# Mutating a minibinder against a Burkholderiales Lrp family regulator

The target was a DNA-binding Lrp family transcriptional regulator from Burkholderiales.

Target sequence: MLGFELEAFVQVSMRNDQENWHERFAEAVRDWPEVVGAFVVTGETHYLLRVLAHNLKHYSDFVLQRLYKAPGVMDIRSNIVLQTLKVDSGVPVALVTKSSSHGTAHNDR

Starting binder: SLEELLEEIAEDFREGLERFKAEGDKKKIRIAYNDFRNFVRQLAPYVDPEAAREALEYLRTLFERFIQ

Backbone model:
């Protein structure tokens, strides 16, 4: 990824006093170009976000200006990647040739 | 360096708290403190122990000043 020098995995805990917090949060996340992955996960936190930023200042601005202000956020725990041990190569080619042709996405349109 | 990273973290935290204070948003001040404090704690094993201690104390002092 050209121009990105900081990667973080961010744990997000959500309020649960209104049902629409999760929907509003998910909608907001889709608009954030820094977020390259977002997952609903088990455990005490509700979401795990994969964030890419150009540098620490960019990351700090992202969390302070966007993430902390997002609908329903109660607590945030940032985990900055200090070292990459194995790069994410995407979906292995062998799986793509069969899995995408077998997927139900075309049937659901 | 990681020590320079700690200094950047602390300054970014201060700037963020100034904004949240101006907005009257104590909840975001608490969220920010918990996140930044935790991040500094995670870096502590990889830096000079005194640098980590000083950064944590600085974050705590700022939090206490801004949360009032």
């Amino acid at each position: 990824m050209l121009g990105f020098e900081l990667e973080a995995f961010v744990q997000v805990s959500m309020r649960n006093d209104q049902e629409n917090w999760h929907e509003r949060f998910a909608e907001a996340v889709r608009d954030w170009p820094e977020v390259v992955g977002a997952f609903v996960v088990t455990g005490e936190t509700h979401y795990l976000l994969r964030v890419l930023a150009h540098n620490l200042k960019h990351y700090s601005d992202f969390v302070l200006q966007r993430l902390y202000k997002a609908p329903g956020v109660m607590d945030i725990r940032s985990n900055i990647v200090l070292q990459t041990l194995k790069v994410d190569s995407g979906v292995p080619v062998a799986l793509v040739t069969k899995s995408s042709s077998h997927g139900t996405a075309h049937n659901d349109r | 360096s990681l020590e320079e990273l700690l200094e950047e973290i602390a300054e970014d935290f201060r700037e963020g708290l100034e904004r949240f204070k101006a907005e009257g948003d104590k909840k975001k001040i608490r969220i920010a403190y918990n996140d930044f404090r935790n991040f500094v704690r995670q870096l502590a094993p990889y830096v000079d122990p005194e640098a980590a201690r000083e950064a944590l104390e600085y974050l705590r002092t700022l939090f206490e000043r801004f949360i009032q």

All structures and binding effects here were computed, and would need confirming by experiment.

## Candidate 1

With tyrosine in place of the binder's Phe36, in helix 2, predicted binding dropped. Phenylalanine had packed against the target's Leu64 and Tyr68. Tyrosine kept Tyr68 and hydrogen-bonded to Ser60 but lost Leu64, suggesting that the nonpolar contact was worth more.

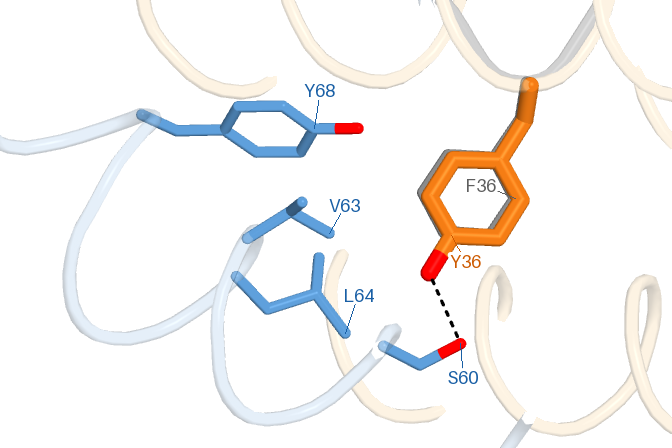
Tyrosine (orange) in place of Phe36 (gray), with the target's Ser60, Leu64 and Tyr68 (blue). The close-ups each come from a single predicted structure, whose polar contacts are dashed; only those that persist from model to model count as bonds in the text.

## Candidate 2

Modeling suggested that, with serine in place of Asp35 in helix 2, the binder lost much of its affinity. Aspartate had hydrogen-bonded to the target's Tyr68, Ser78 and the Ser78 backbone, while packing against Tyr68 and Ile76. Serine, probably too short to span that network, gave no reliable binding mode.

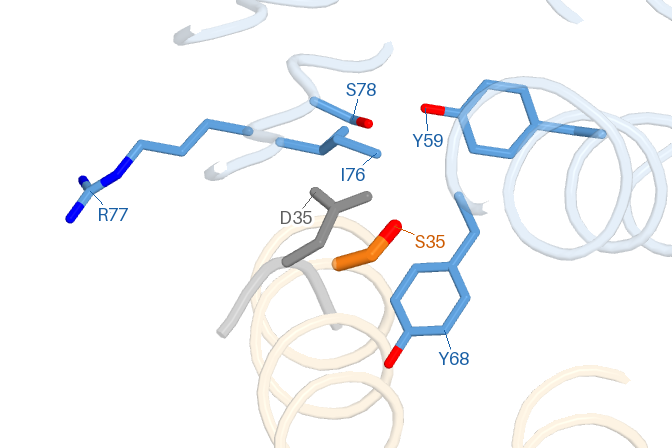
Serine in place of Asp35, with the target's Tyr68, Ile76 and Ser78.

## Candidate 3

The binder was given glutamate in place of Asp12, in helix 1. Its predicted grip loosened. The salt bridge to the target's Lys57 survived, but the hydrogen bond to Ser60 went, and the longer side chain brought its charge near the target's acidic Asp61. A new bond from the binder's Asn38 to the Ser78 backbone apparently could not compensate.

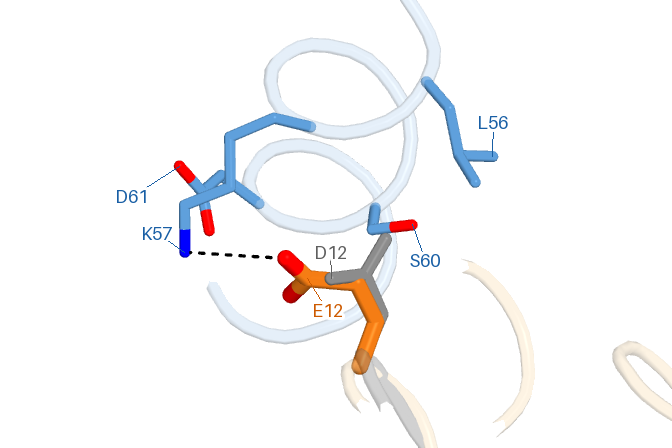
Glutamate in place of Asp12, with the target's Lys57, Ser60 and Asp61.

## Candidate 4

Once the binder took on methionine in place of Phe36, its modeled engagement was impaired. Methionine only grazed the target's Tyr68 and lost Leu64, so being hydrophobic did not seem sufficient here.

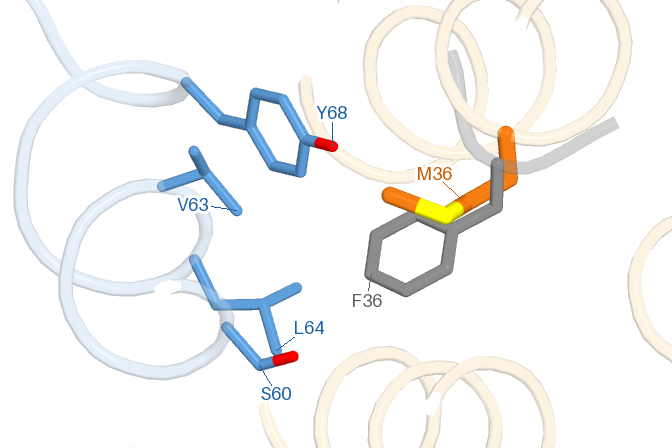
Methionine in place of Phe36, with the target's Leu64 and Tyr68.

## Candidate 5

Given tyrosine in place of Leu43, in helix 2, computed binding fell. Both residues lay against the target's Leu82, and the binder's Phe39 and Gln42 even gained contacts, so the contacts left the loss unexplained.

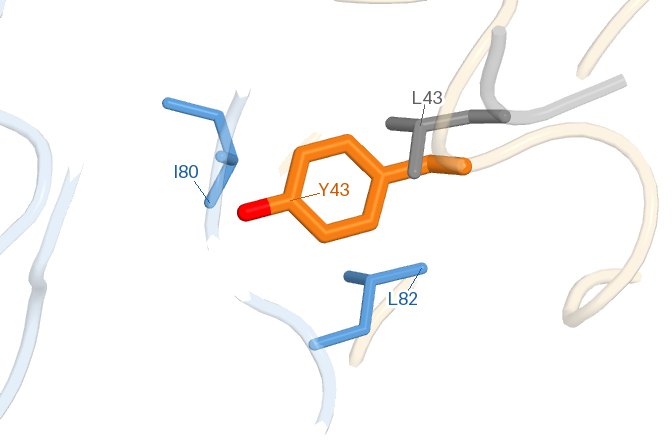
Tyrosine in place of Leu43, with the target's Ile80 and Leu82.

## Candidate 6

Modeling indicated that arginine in place of Glu23, in helix 1, cost the binder affinity. A salt bridge to the target's Lys69 became a close approach of two positive charges, the likely cause.

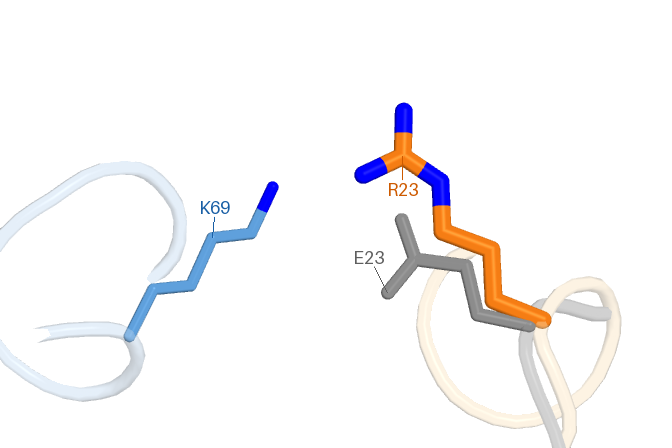
Arginine in place of Glu23, with the target's Lys69.

## Candidate 7

Helix 1 received methionine in place of Phe20. The predicted grip slackened. Both side chains touched the target's Leu64 and Tyr68, so no lost partner explained it; perhaps the rigid ring fitted them better than a flexible chain.

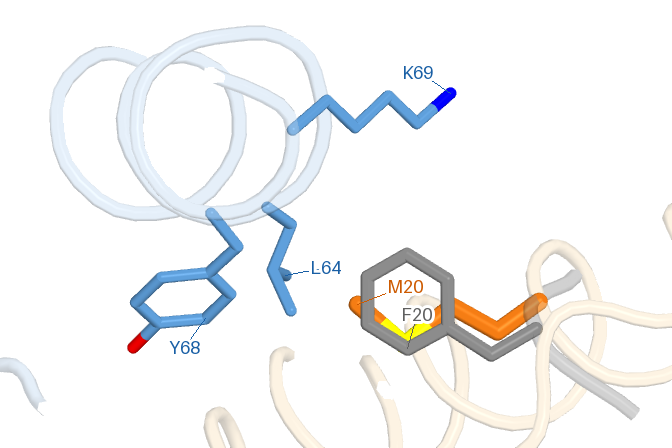
Methionine in place of Phe20, with the target's Leu64 and Tyr68.

## Candidate 8

When the binder took on methionine in place of Leu5, early in helix 1, its expected engagement was enhanced. Either residue packed against the target's Leu56, leaving no clear explanation in the contacts. This candidate became the current lead.

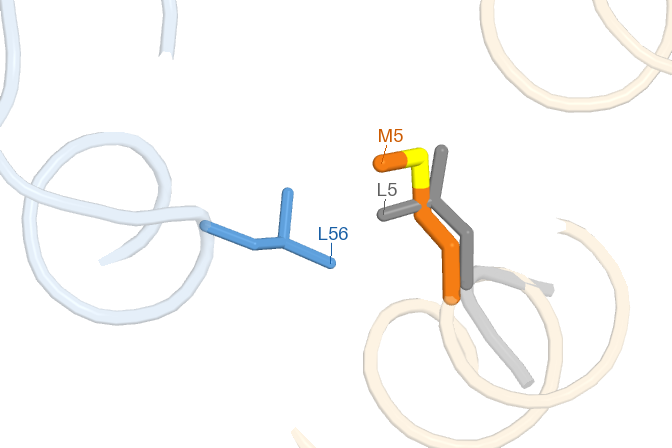
Methionine in place of Leu5, with the target's Leu56.

## Candidate 9

With valine in place of Asp12, predicted binding dropped steeply from that of the current lead. Valine still touched the target's Ser60 but could neither hydrogen-bond to it nor pair with Lys57. Glutamate had kept the salt bridge and suffered less, suggesting that both charge and reach mattered.

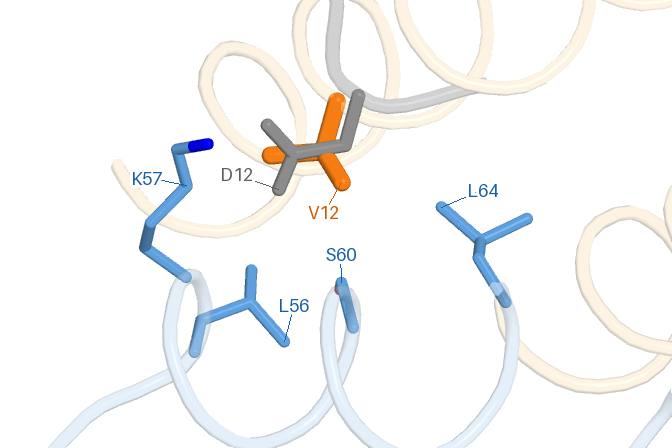
Valine in place of Asp12, with the target's Lys57 and Ser60.

## Candidate 10

Modeling suggested that, with leucine in place of Arg19 in helix 1, the binder roughly retained its affinity. Arginine had only brushed the target's Gln65 and Lys69, and leucine made no lasting contact. Elsewhere, the binder's Asn38 gained packing on Arg77 while Met5 lost Leu56. The mutation was not kept.

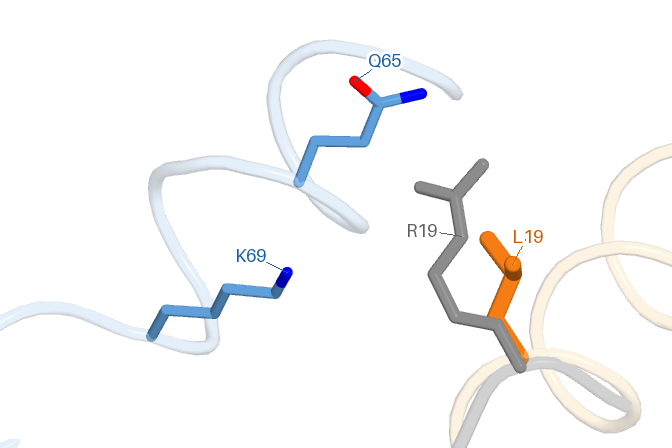
Leucine in place of Arg19, with the target's Gln65 and Lys69.

## Candidate 11

The binder was altered by leucine in place of Phe36. Its computed hold weakened. Leucine scarcely reached the target's Tyr68, although the binder's Phe20 picked up Lys69. Like tyrosine and methionine, it gave up Leu64, pointing to that contact as phenylalanine's advantage.

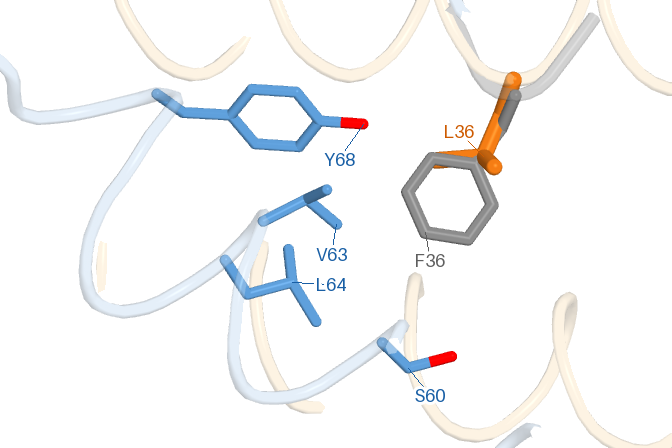
Leucine in place of Phe36, with the target's Leu64 and Tyr68.

## Candidate 12

On taking methionine in place of Asp35, the binder was predicted to engage far less well. Methionine, unable to reproduce the hydrogen bonds to the target's Tyr68 and Ser78, lay against Ser60 and Val63 instead. The binder shifted, and its Asp12 lost the salt bridge to Lys57.

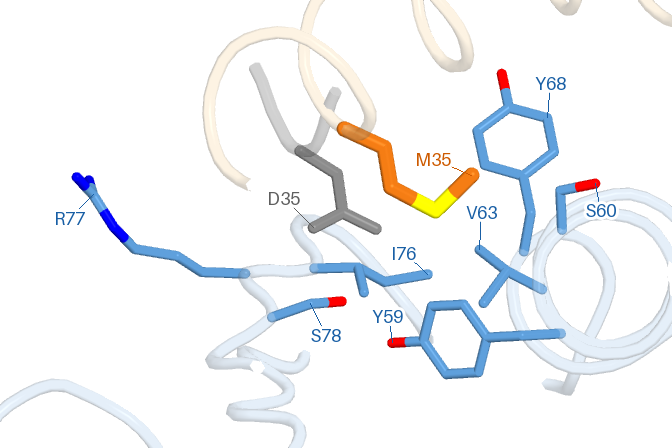
Methionine in place of Asp35, with the target's Ser60, Val63, Tyr68 and Ser78.

## Candidate 13

Given histidine in place of Leu43, modeled binding fell sharply, with no dependable placement on the target. Leucine had only lightly touched the target's Leu82 in the current lead, so the size of the loss was hard to explain. Taken with tyrosine, it hinted that rings bearing polar groups suited this spot poorly.

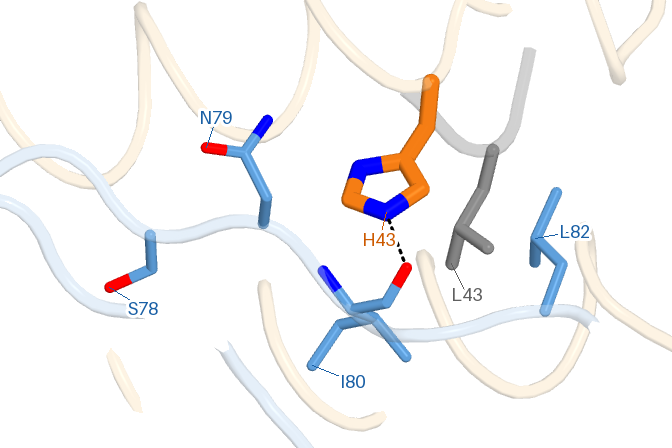
Histidine in place of Leu43, with the target's Ile80 and Leu82.

## Candidate 14

Modeling suggested that, with serine in place of Lys28 in helix 2, the binder gained affinity. Lysine had rested against the target's Lys69; serine just skimmed it and Tyr68, and the binder's Phe20 now packed on Lys69. Removing a long, positive side chain beside another lysine plausibly helped. This became the current lead, carrying Met5 and Ser28.

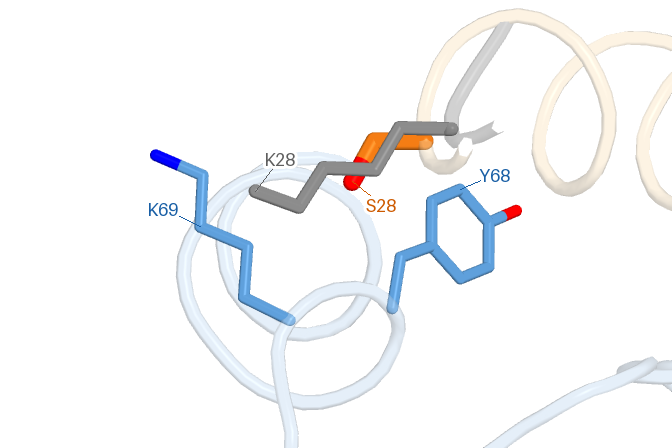
Serine in place of Lys28, with the target's Tyr68 and Lys69.

## Candidate 15

The binder received tyrosine in place of Asp35. Its predicted grip loosened greatly. The ring packed against the target's Tyr59, Ser60, Val63 and Leu64 and hydrogen-bonded to Ser60, but the bonds to Tyr68 and Ser78 were gone. The binder's Asp12 also lost its polar links to Lys57 and Ser60. Broad new packing seemed no substitute for those interactions.

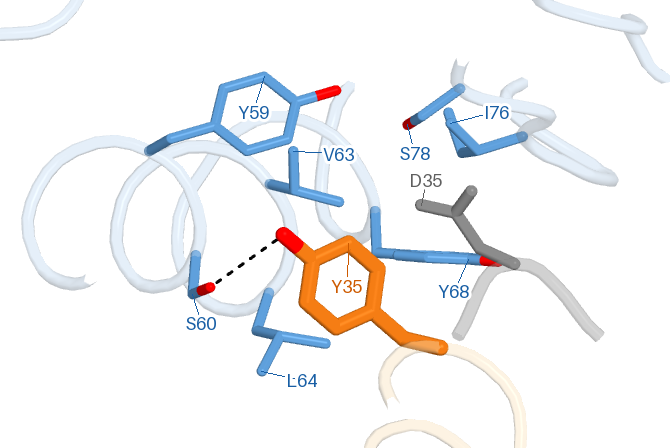
Tyrosine in place of Asp35, with the target's Tyr59, Ser60, Val63, Leu64, Tyr68 and Ser78.

## Candidate 16

When the binder took on methionine in place of Phe39, in helix 2, its computed engagement improved. Phenylalanine had packed on the target's Ile80, whereas methionine reached Ser78 as well, perhaps because a flexible chain could follow the strand more closely. The binder's Asn38 gained Arg77, while Ile31 lost Val73. Met39 joined Met5 and Ser28 in the current lead.

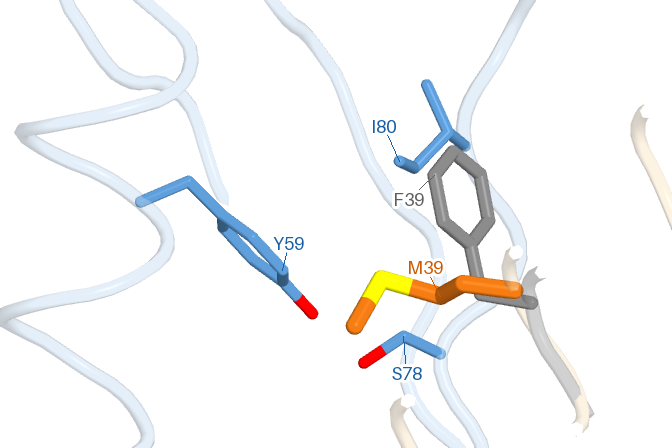
Methionine in place of Phe39, with the target's Ser78 and Ile80.

## Candidate 17

With asparagine in place of Ser28, predicted binding stayed about level. Asparagine packed on the target's Tyr68, which serine had only grazed, but hydrogen bonds from the binder's Lys27 to the Val73 backbone and from Asn34 to Asp75 disappeared. These changes may have offset each other, and serine stayed.

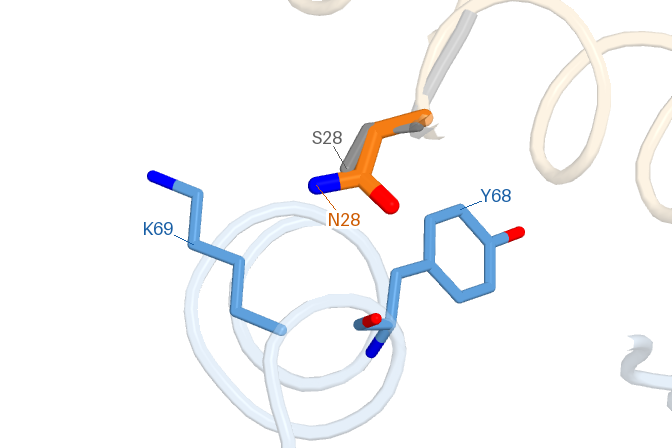
Asparagine in place of Ser28, with the target's Tyr68 and Lys69.

## Candidate 18

Modeling indicated that, with leucine in place of Ile31 in helix 2, the binder kept about the same affinity. Leucine retained the target's Tyr68 and traded Met74 and Ile76 for Val73 and Asp75, while the binder's Asp25 gained a salt bridge to Lys69. Either branched hydrophobic residue seemed acceptable, and isoleucine remained.

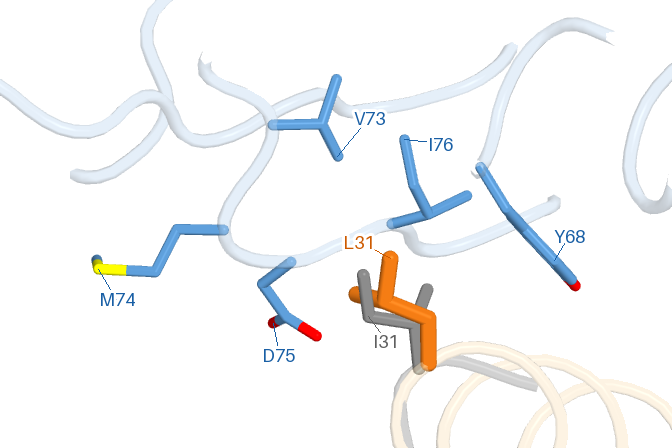
Leucine in place of Ile31, with the target's Tyr68, Val73, Met74, Asp75 and Ile76.

## What the predictions favor

The best design was candidate 16, combining Met5, Ser28 and Met39. It had a confidently modeled interface and was predicted to bind far better than the starting binder.

Final binder: SLEEMLEEIAEDFREGLERFKAEGDKKSIRIAYNDFRNMVRQLAPYVDPEAAREALEYLRTLFERFIQ

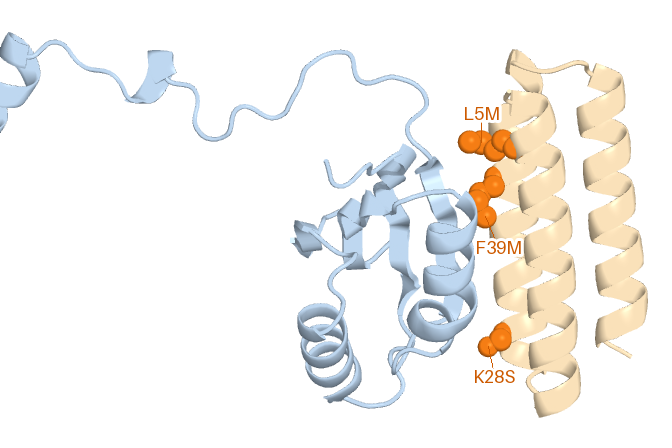
The final complex, with the target pale blue, the binder pale orange and the mutated side chains as orange spheres.

The predictions favored two aspartates as anchors on the binder: Asp35, bonding to the target's Tyr68 and Ser78, and Asp12, bonding to Lys57 and Ser60. Every replacement of Asp35 was very costly, and even glutamate fell short at position 12. Beside these, the target's Leu64 and Tyr68 were best served by phenylalanine at binder positions 20 and 36, with isoleucine or leucine at 31 also meeting Tyr68.

Near the target's Lys69, the models preferred an acid at binder position 23 and a small, neutral, polar residue at 28. Methionine suited position 39, against the target's Ser78 and Ile80, and leucine suited 43, beside Leu82. Methionine was also favored at 5, although it made no steady target contact in the final model. The changes to avoid, on these predictions, were positive charge beside Lys69, tyrosine or histidine at 43, and any that gave up the aspartates' hydrogen bonds or Phe36's packing on Leu64.